User: The target is a PepSY domain-containing protein from unclassified Candidatus Bathyarchaeota: MTQKSLADSVERERSQAEAGAREFIKQKHSRVERIFLRTVYRERNTWVLHGEVQFKRAYFFGAERSFRLQINPETGEVASYEEHAVSRRNEVK

The starting nanobody, numbered sequentially along its chain, is: EVQLVESGGGVVQPGGSLRLSCVASRIGYRLNLIAWYRQTPGNQRDWLATIFPDGYTSYADSVKGRFTVSRDNAKNTVYLQMNSLRPEDTALYYCRDQLTGYWGQGTLVTVSS

This is the structural model for those sequences.
Amino acid sequence: MTQKSLADSVERERSQAEAGAREFIKQKHSRVERIFLRTVYRERNTWVLHGEVQFKRAYFFGAERSFRLQINPETGEVASYEEHAVSRRNEVK
Amino acid sequence: EVQLVESGGGVVQPGGSLRLSCVASRIGYRLNLIAWYRQTPGNQRDWLATIFPDGYTSYADSVKGRFTVSRDNAKNTVYLQMNSLRPEDTALYYCRDQLTGYWGQGTLVTVSS
Repeated sequence: MTQKSLADSVERERSQAEAGAREFIKQKHSRVERIFLRTVYRERNTWVLHGEVQFKRAYFFGAERSFRLQINPETGEVASYEEHAVSRRNEVK
Repeated sequence: EVQLVESGGGVVQPGGSLRLSCVASRIGYRLNLIAWYRQTPGNQRDWLATIFPDGYTSYADSVKGRFTVSRDNAKNTVYLQMNSLRPEDTALYYCRDQLTGYWGQGTLVTVSS
């Protein structure tokens, strides 16, 4: 709660953005094994999170998707969300 | 489909208090990232407060110090405690799941002198 410096405020915002992103991904997918947050940065009044989600692999090798999520750390509103398949076959060398 | 359901609205004198509640219509639907908004006639809905999954809360400047958002995980309920109410707080109050975009139907708060 108590804000001591700008650094503490930015860290709190980042923490809230990361928590929101993890919950968003868990709600969007039913078989989440792990979530990686690769790049997290502030863009004006929102935070942008790039990452990967891995699904339970017992059934399918290399099952994962990459994502980009943008969230307002004050209101919790999701401004945008994109996800893309990650090639798990490596058929192109 | 999930509906959020607000309750606790009513008529109160200036300076009074009310506590609003937000629940989900479906058993098992968790309220994780919930915000409160209000709307007056002819205007868009204004964001008031948000409670995050870890319990952190944030507030619009217009309500800081007067309104408090909280959650009871055992009851899967989110609350908005409104103190020191003023006539300009008269509005239809909504809760919204920020992750899914689902809204409630609203509960009317009237502050009359």

Advisor: All structures and outcomes here are computed predictions, with no confirmation by experiment.

User: What does changing the binder's glutamine 98 to serine do?

Advisor: Computed binding goes down sharply. In CDR3, Gln98 hydrogen-bonds to the backbone of target Thr75 and rests against Gly76. The serine variant cannot be placed reliably on the target, perhaps because the shorter side chain does not reach that loop.

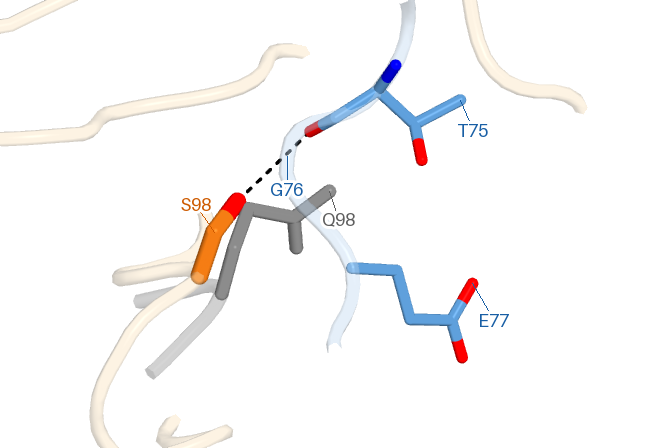
Glutamine 98 to serine, with the old side chain gray, the new one orange, and target Thr75, Gly76 and Glu77 blue. These views use one predicted model apiece and draw its polar contacts as dashes; the description keeps to bonds found in a majority of the models.

User: What about alanine 35 to glutamine with aspartate 54 to glutamine?

Advisor: The pair is predicted to be strongly deleterious. Ala35 in CDR1 grazes target Thr75, while Asp54 in CDR2 hydrogen-bonds to target Gln16. No dependable complex emerges with the glutamines, and neither change can be blamed individually.

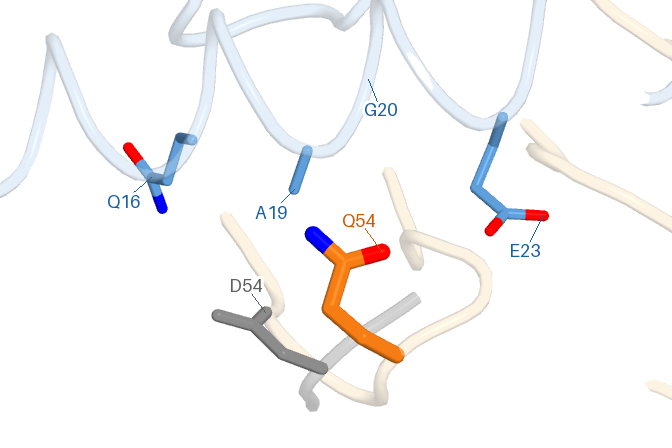
Aspartate 54 to glutamine, near target Gln16, Ala19, Gly20 and Glu23.

User: And arginine 30 to serine with tyrosine 56 to serine?

Advisor: This variant is superior by the score and becomes the running best. In CDR1, Ser30 gives up a marginal contact with target Gln27. In CDR2, Tyr56 lies against target Arg12 and Gln16, whereas Ser56 hydrogen-bonds to Gln16, which loses its bond to binder Asp54. These contacts do not reveal which change helps.

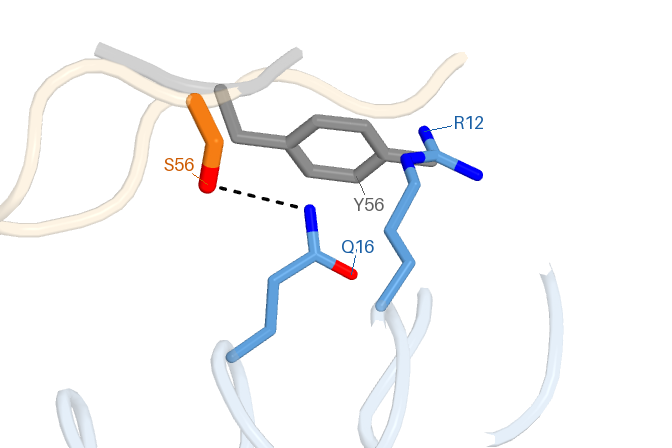
Tyrosine 56 to serine, beside target Arg12 and Gln16.

User: From there, how do aspartate 97 to glutamine and leucine 99 to proline fare?

Advisor: The modelled interaction gets weaker, so neither CDR3 change is kept. Gln97 trades a faint contact with target Gln27 for a hydrogen bond to Glu23. Leu99 covers target Glu23, Phe24 and Gln27, while proline meets Phe24 and Val78. Binder Leu33, Gln98 and Thr100 gain contacts, but Asn32 and Pro53 lose their hold on target Glu23, which may outweigh the gains.

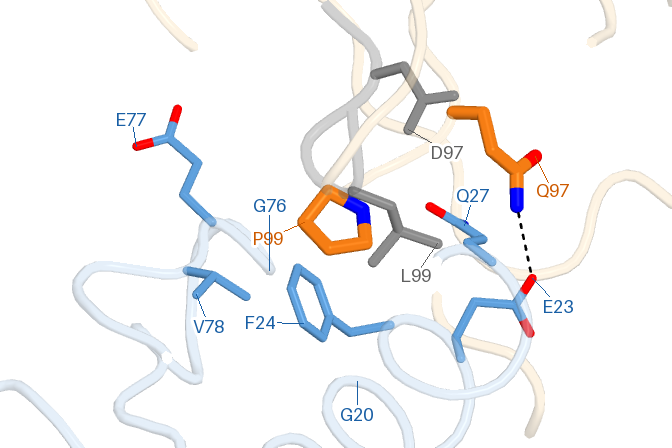
Aspartate 97 to glutamine and leucine 99 to proline, near target Glu23, Phe24, Gln27 and Val78.

User: What happens with serine 56 to tyrosine and serine 58 to lysine?

Advisor: Computed binding goes down steeply. Tyr56 swaps the hydrogen bond to target Gln16 for packing against Arg12 and Gln16. Lys58, also in CDR2, shifts serine's hydrogen bond from the backbone of target Glu74 to that of Pro73, and forms a salt bridge with Glu13. Binder Asp54 and Arg96 also gain salt bridges, while framework Tyr37 loses its bond to target Glu77. The contacts do not readily explain such a loss.

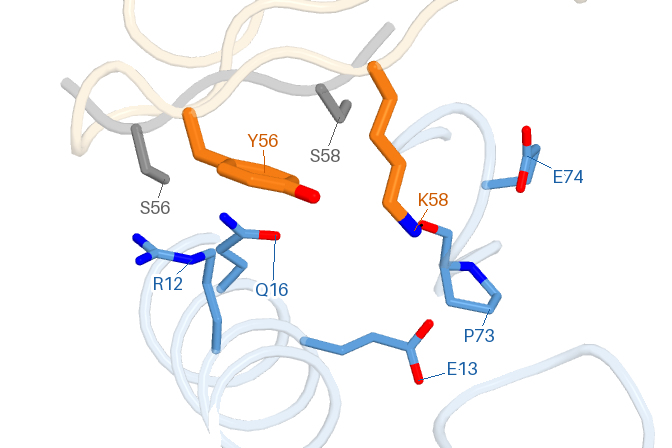
Serine 56 to tyrosine and serine 58 to lysine, with target Arg12, Glu13, Gln16, Pro73 and Glu74.

User: How about phenylalanine 52 to leucine?

Advisor: It is far inferior by the score. Phe52 in CDR2 spans target Gln16 on the helix and Pro73 and Gly76 on the loop. With leucine the binding position becomes uncertain, suggesting that a broad, flat ring fits this space better than a smaller, branched side chain.

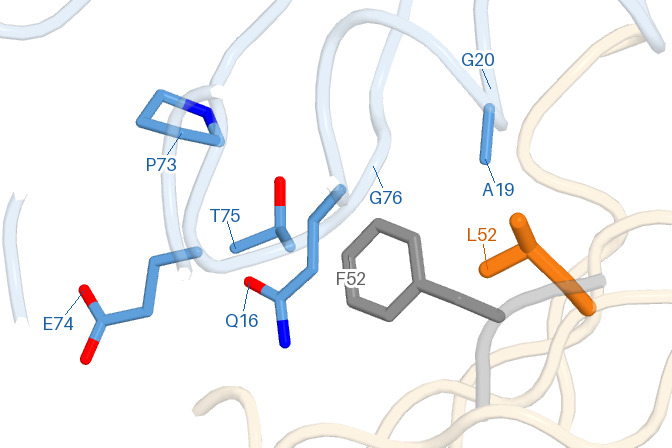
Phenylalanine 52 to leucine, amid target Gln16, Ala19, Gly20 and Pro73 through Gly76.

User: What does proline 53 to isoleucine do?

Advisor: Computed binding goes up, and the change joins Ser30 and Ser56 in the running best. Both side chains at this CDR2 position touch target Ala19 and Glu23. Binder Leu99 gains contact with target Gly20, while binder Asn32 and Ser58 lose some packing. Isoleucine may fit the helix surface more snugly, or removing proline may let CDR2 settle differently.

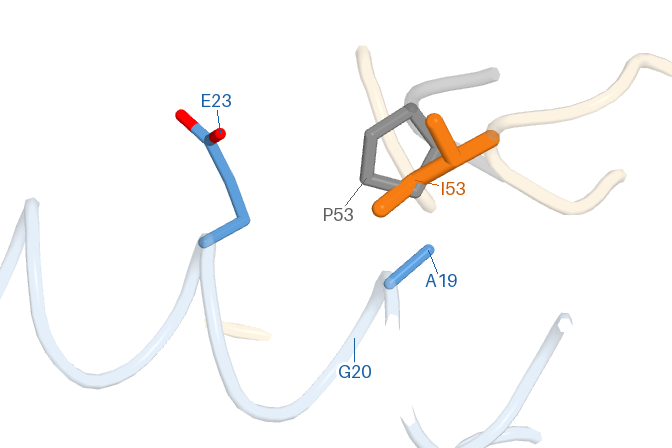
Proline 53 to isoleucine, facing target Ala19, Gly20 and Glu23.

User: And isoleucine 34 to methionine with serine 56 to tyrosine?

Advisor: The modelled interaction gets stronger, making this the running best. Neither residue at CDR1 position 34 holds a target contact. Tyr56 replaces serine's bond to target Gln16 with packing against Arg12 and Gln16 and a hydrogen bond to Arg12. Binder Asp54 also recovers its bond to target Gln16. That network plausibly helps, though Met34 could contribute indirectly.

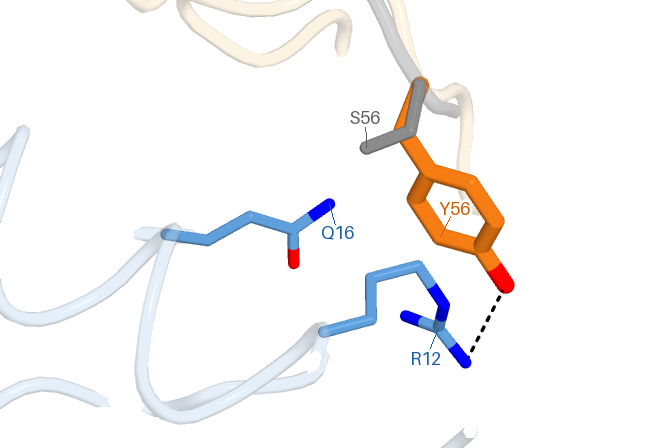
Serine 56 to tyrosine, beside target Arg12 and Gln16.

User: What about threonine 57 to arginine?

Advisor: It is predicted to be neutral and is not carried forward. Neither side chain at this CDR2 position engages the target steadily, which probably explains why the added charge matters little.

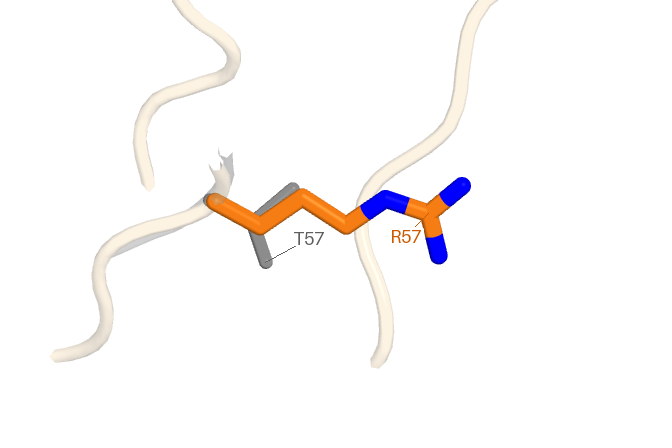
Threonine 57 to arginine, with no target residue near enough to draw.

User: And threonine 100 to alanine?

Advisor: Computed binding stays about level, so the running best keeps Thr100. Either residue at this CDR3 position only brushes target Gln27. Binder Leu99 picks up contact with target Phe24, without evident benefit.

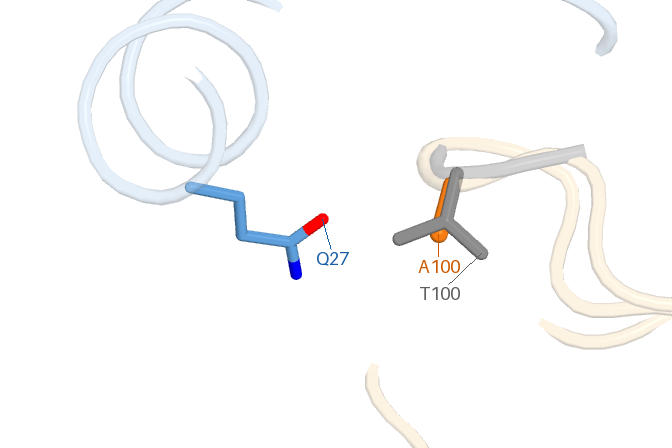
Threonine 100 to alanine, near target Gln27.

User: How do phenylalanine 52 to aspartate and leucine 99 to valine fare?

Advisor: The modelled interaction gets much weaker. Phe52 presses against target Gln16 and Gly76, and Leu99 against target Gly20 and Glu23. The variant has no trustworthy placement. Both changes remove hydrophobic surface, a plausible cause, but their effects cannot be separated.

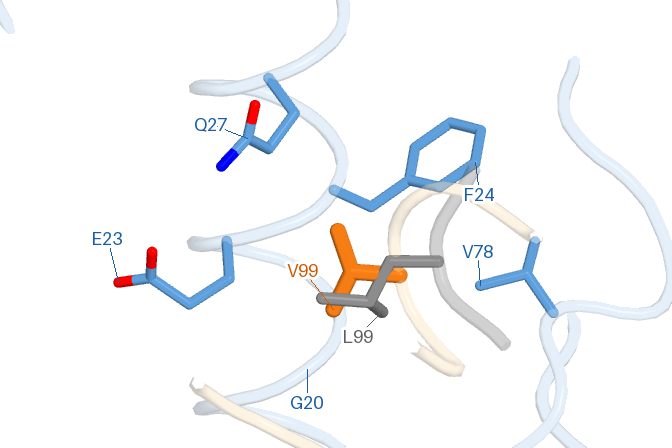
Leucine 99 to valine, with target Gly20, Glu23, Phe24, Gln27 and Val78.

User: What of phenylalanine 52 to threonine with aspartate 54 to serine?

Advisor: This variant is far inferior by the score. It removes both the ring lying against target Gln16 and Gly76 and the carboxylate that hydrogen-bonds to Gln16. Its own contacts are too uncertain to describe. Losing the ring may be enough, given the result with leucine at position 52.

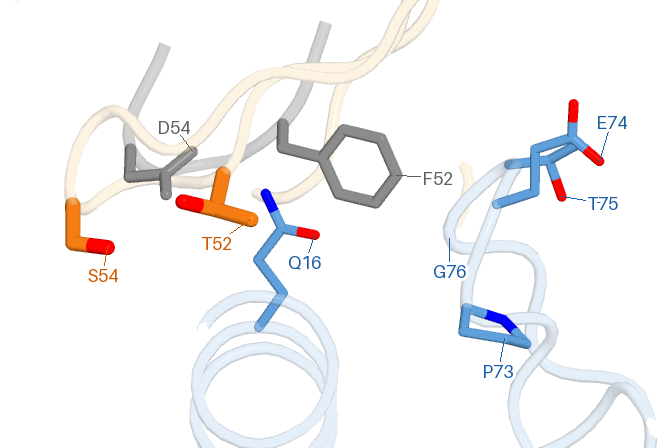
Phenylalanine 52 to threonine and aspartate 54 to serine, near target Gln16 and Pro73 through Gly76.

User: What happens with tyrosine 56 to tryptophan and arginine 96 to glutamine?

Advisor: Together they are predicted to be highly deleterious. In the running best, Tyr56 hydrogen-bonds to target Arg12, and Arg96 in CDR3 forms a salt bridge with target Glu77. The variant does not dock convincingly. The missing hydroxyl, the larger ring or the lost charge could each contribute.

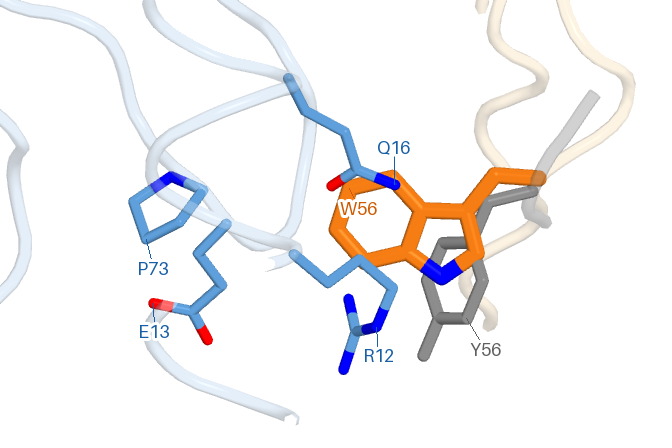
Tyrosine 56 to tryptophan, overlaid on the earlier design's pose, with target Arg12, Glu13, Gln16 and Pro73.

User: And serine 58 to glycine?

Advisor: The modelled interaction is essentially unchanged, and the running best keeps Ser58. Glycine loses the hydrogen bond to the backbone of target Glu74 and makes no steady contact in its place, so that bond appears dispensable.

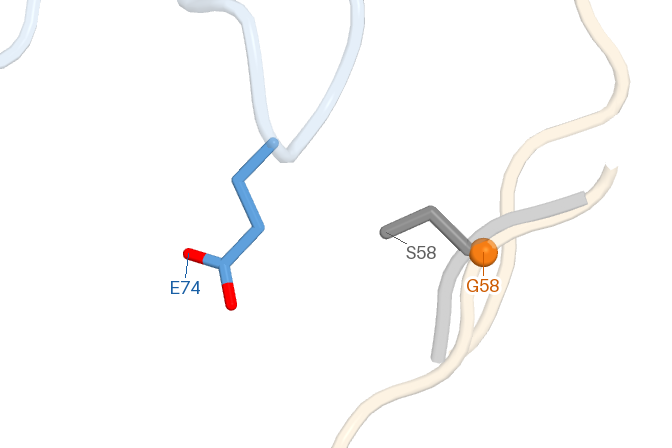
Serine 58 to glycine, beside target Glu74.

User: How about threonine 50 to proline with tyrosine 59 to lysine?

Advisor: Computed binding goes far down. In CDR2, Thr50 sits against target Thr75 and hydrogen-bonds to its backbone, while Tyr59 only skims target Glu74. The new complex is poorly defined. Proline lacks the hydroxyl and may distort the strand, although Lys59 could share responsibility.

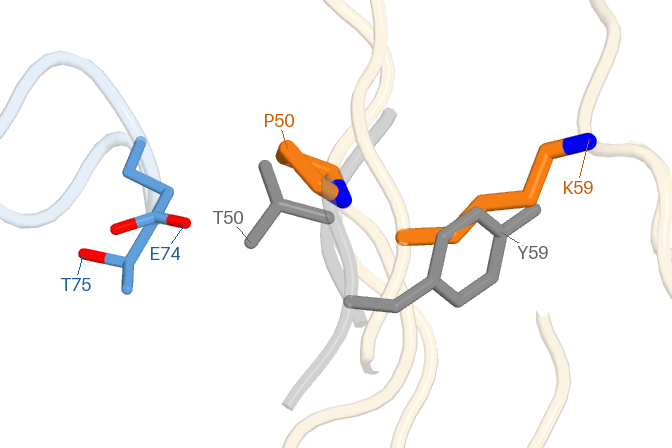
Threonine 50 to proline and tyrosine 59 to lysine, near target Glu74 and Thr75.

User: What do leucine 33 to isoleucine and threonine 50 to aspartate do?

Advisor: They are predicted to be strongly deleterious. Leu33 in CDR1 lies against target Gly76, next to where binder Thr50 bonds to the loop. The variant's placement is unreliable. Aspartate may be repelled by this acidic loop, and isoleucine's different branching may fit poorly.

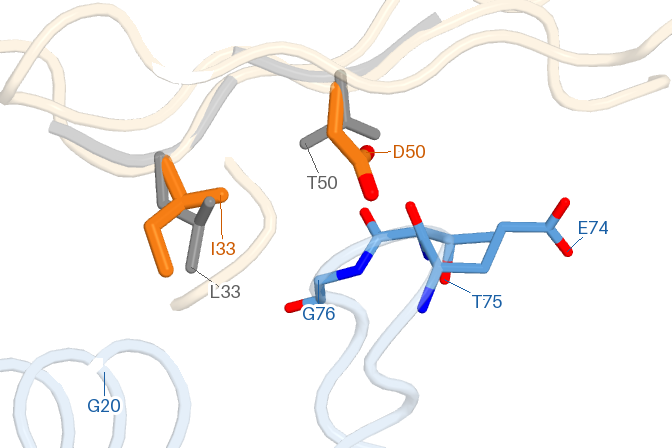
Leucine 33 to isoleucine and threonine 50 to aspartate, overlaid on the earlier design's pose, with target Gly20 and Glu74 through Gly76.

User: And asparagine 32 to tyrosine with serine 58 to alanine?

Advisor: The modelled interaction gets far weaker. In CDR1, Tyr32 touches target Glu23 but lacks asparagine's hydrogen bond to it. Ala58 loses the bond to target Glu74, while binder Gln98 gains a backbone hydrogen bond with target Val78. Since glycine is tolerated at position 58, Tyr32 is the likelier cause, though it is not tested alone.

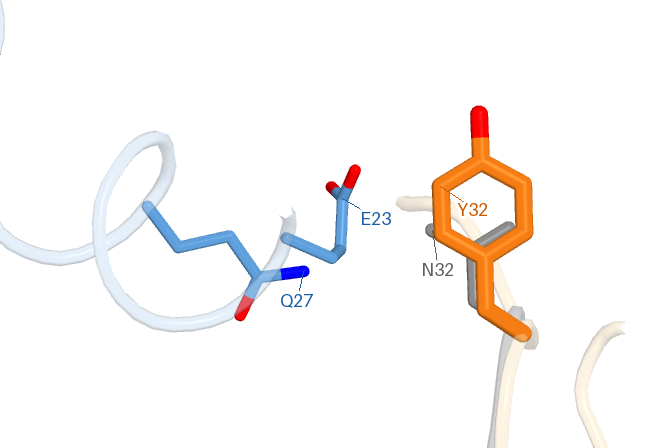
Asparagine 32 to tyrosine, facing target Glu23 and Gln27.

User: What about leucine 33 to valine with phenylalanine 52 to tyrosine?

Advisor: By the score, this variant is greatly inferior. The shorter Val33 keeps little of leucine's contact with target Gly76, while Tyr52 retains the ring's contacts with target Gln16 and Gly76. Binder Tyr56 loses its bond to target Arg12, and binder Gln98 gains a backbone bond with target Val78. Looser packing or a poorly accommodated hydroxyl could be responsible.

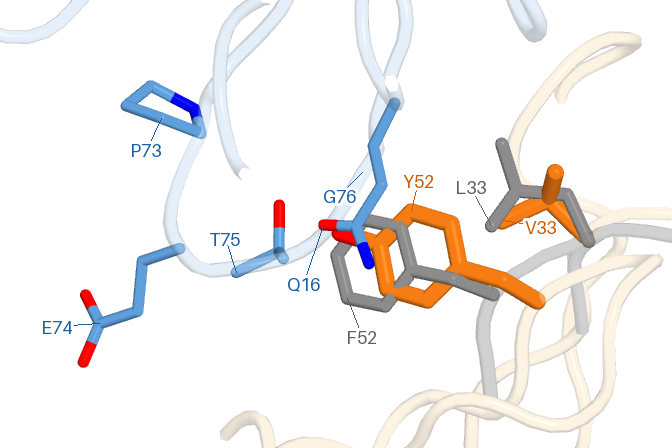
Leucine 33 to valine and phenylalanine 52 to tyrosine, near target Gln16 and Pro73 through Gly76.

User: Which design is best overall?

Advisor: It carries arginine 30 to serine, isoleucine 34 to methionine and proline 53 to isoleucine, with position 56 back at tyrosine. Its computed binding is far above that of the start, and its interface is confidently predicted: EVQLVESGGGVVQPGGSLRLSCVASRIGYSLNLMAWYRQTPGNQRDWLATIFIDGYTSYADSVKGRFTVSRDNAKNTVYLQMNSLRPEDTALYYCRDQLTGYWGQGTLVTVSS

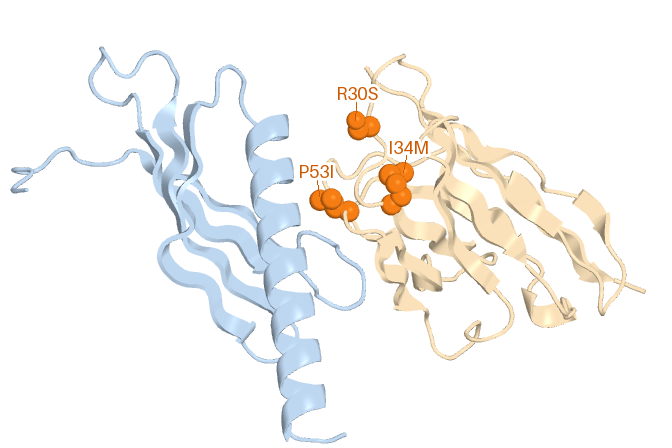
The final complex, with the target pale blue, the binder pale orange and side chains differing from the start as orange spheres.

User: What does this target want from a binder?

Advisor: The predictions favor close hydrophobic packing across the target's helix and neighboring loop. Binder Phe52 bridges the two, Leu33 covers target Gly76, and binder Ile53 and Leu99 meet the small target residues Ala19 and Gly20. Framework Trp47 lies against target Glu74 and Thr75.

Around that patch, they favor matched polar groups. Binder Thr50 and Gln98 hydrogen-bond to the backbone of target Thr75. Binder Asn32, Asp54, Tyr56 and Arg96 pair with target Glu23, Gln16, Arg12 and Glu77, respectively, although serine also serves at position 56. Positions 57, 58 and 100 tolerate the single changes tried there.

The clearest things to avoid are shortening Gln98 and removing the ring of Phe52. Paired changes also caution, less conclusively, against altering Asn32, Leu33, Thr50 or Leu99, and against assuming that extra salt bridges will raise computed binding.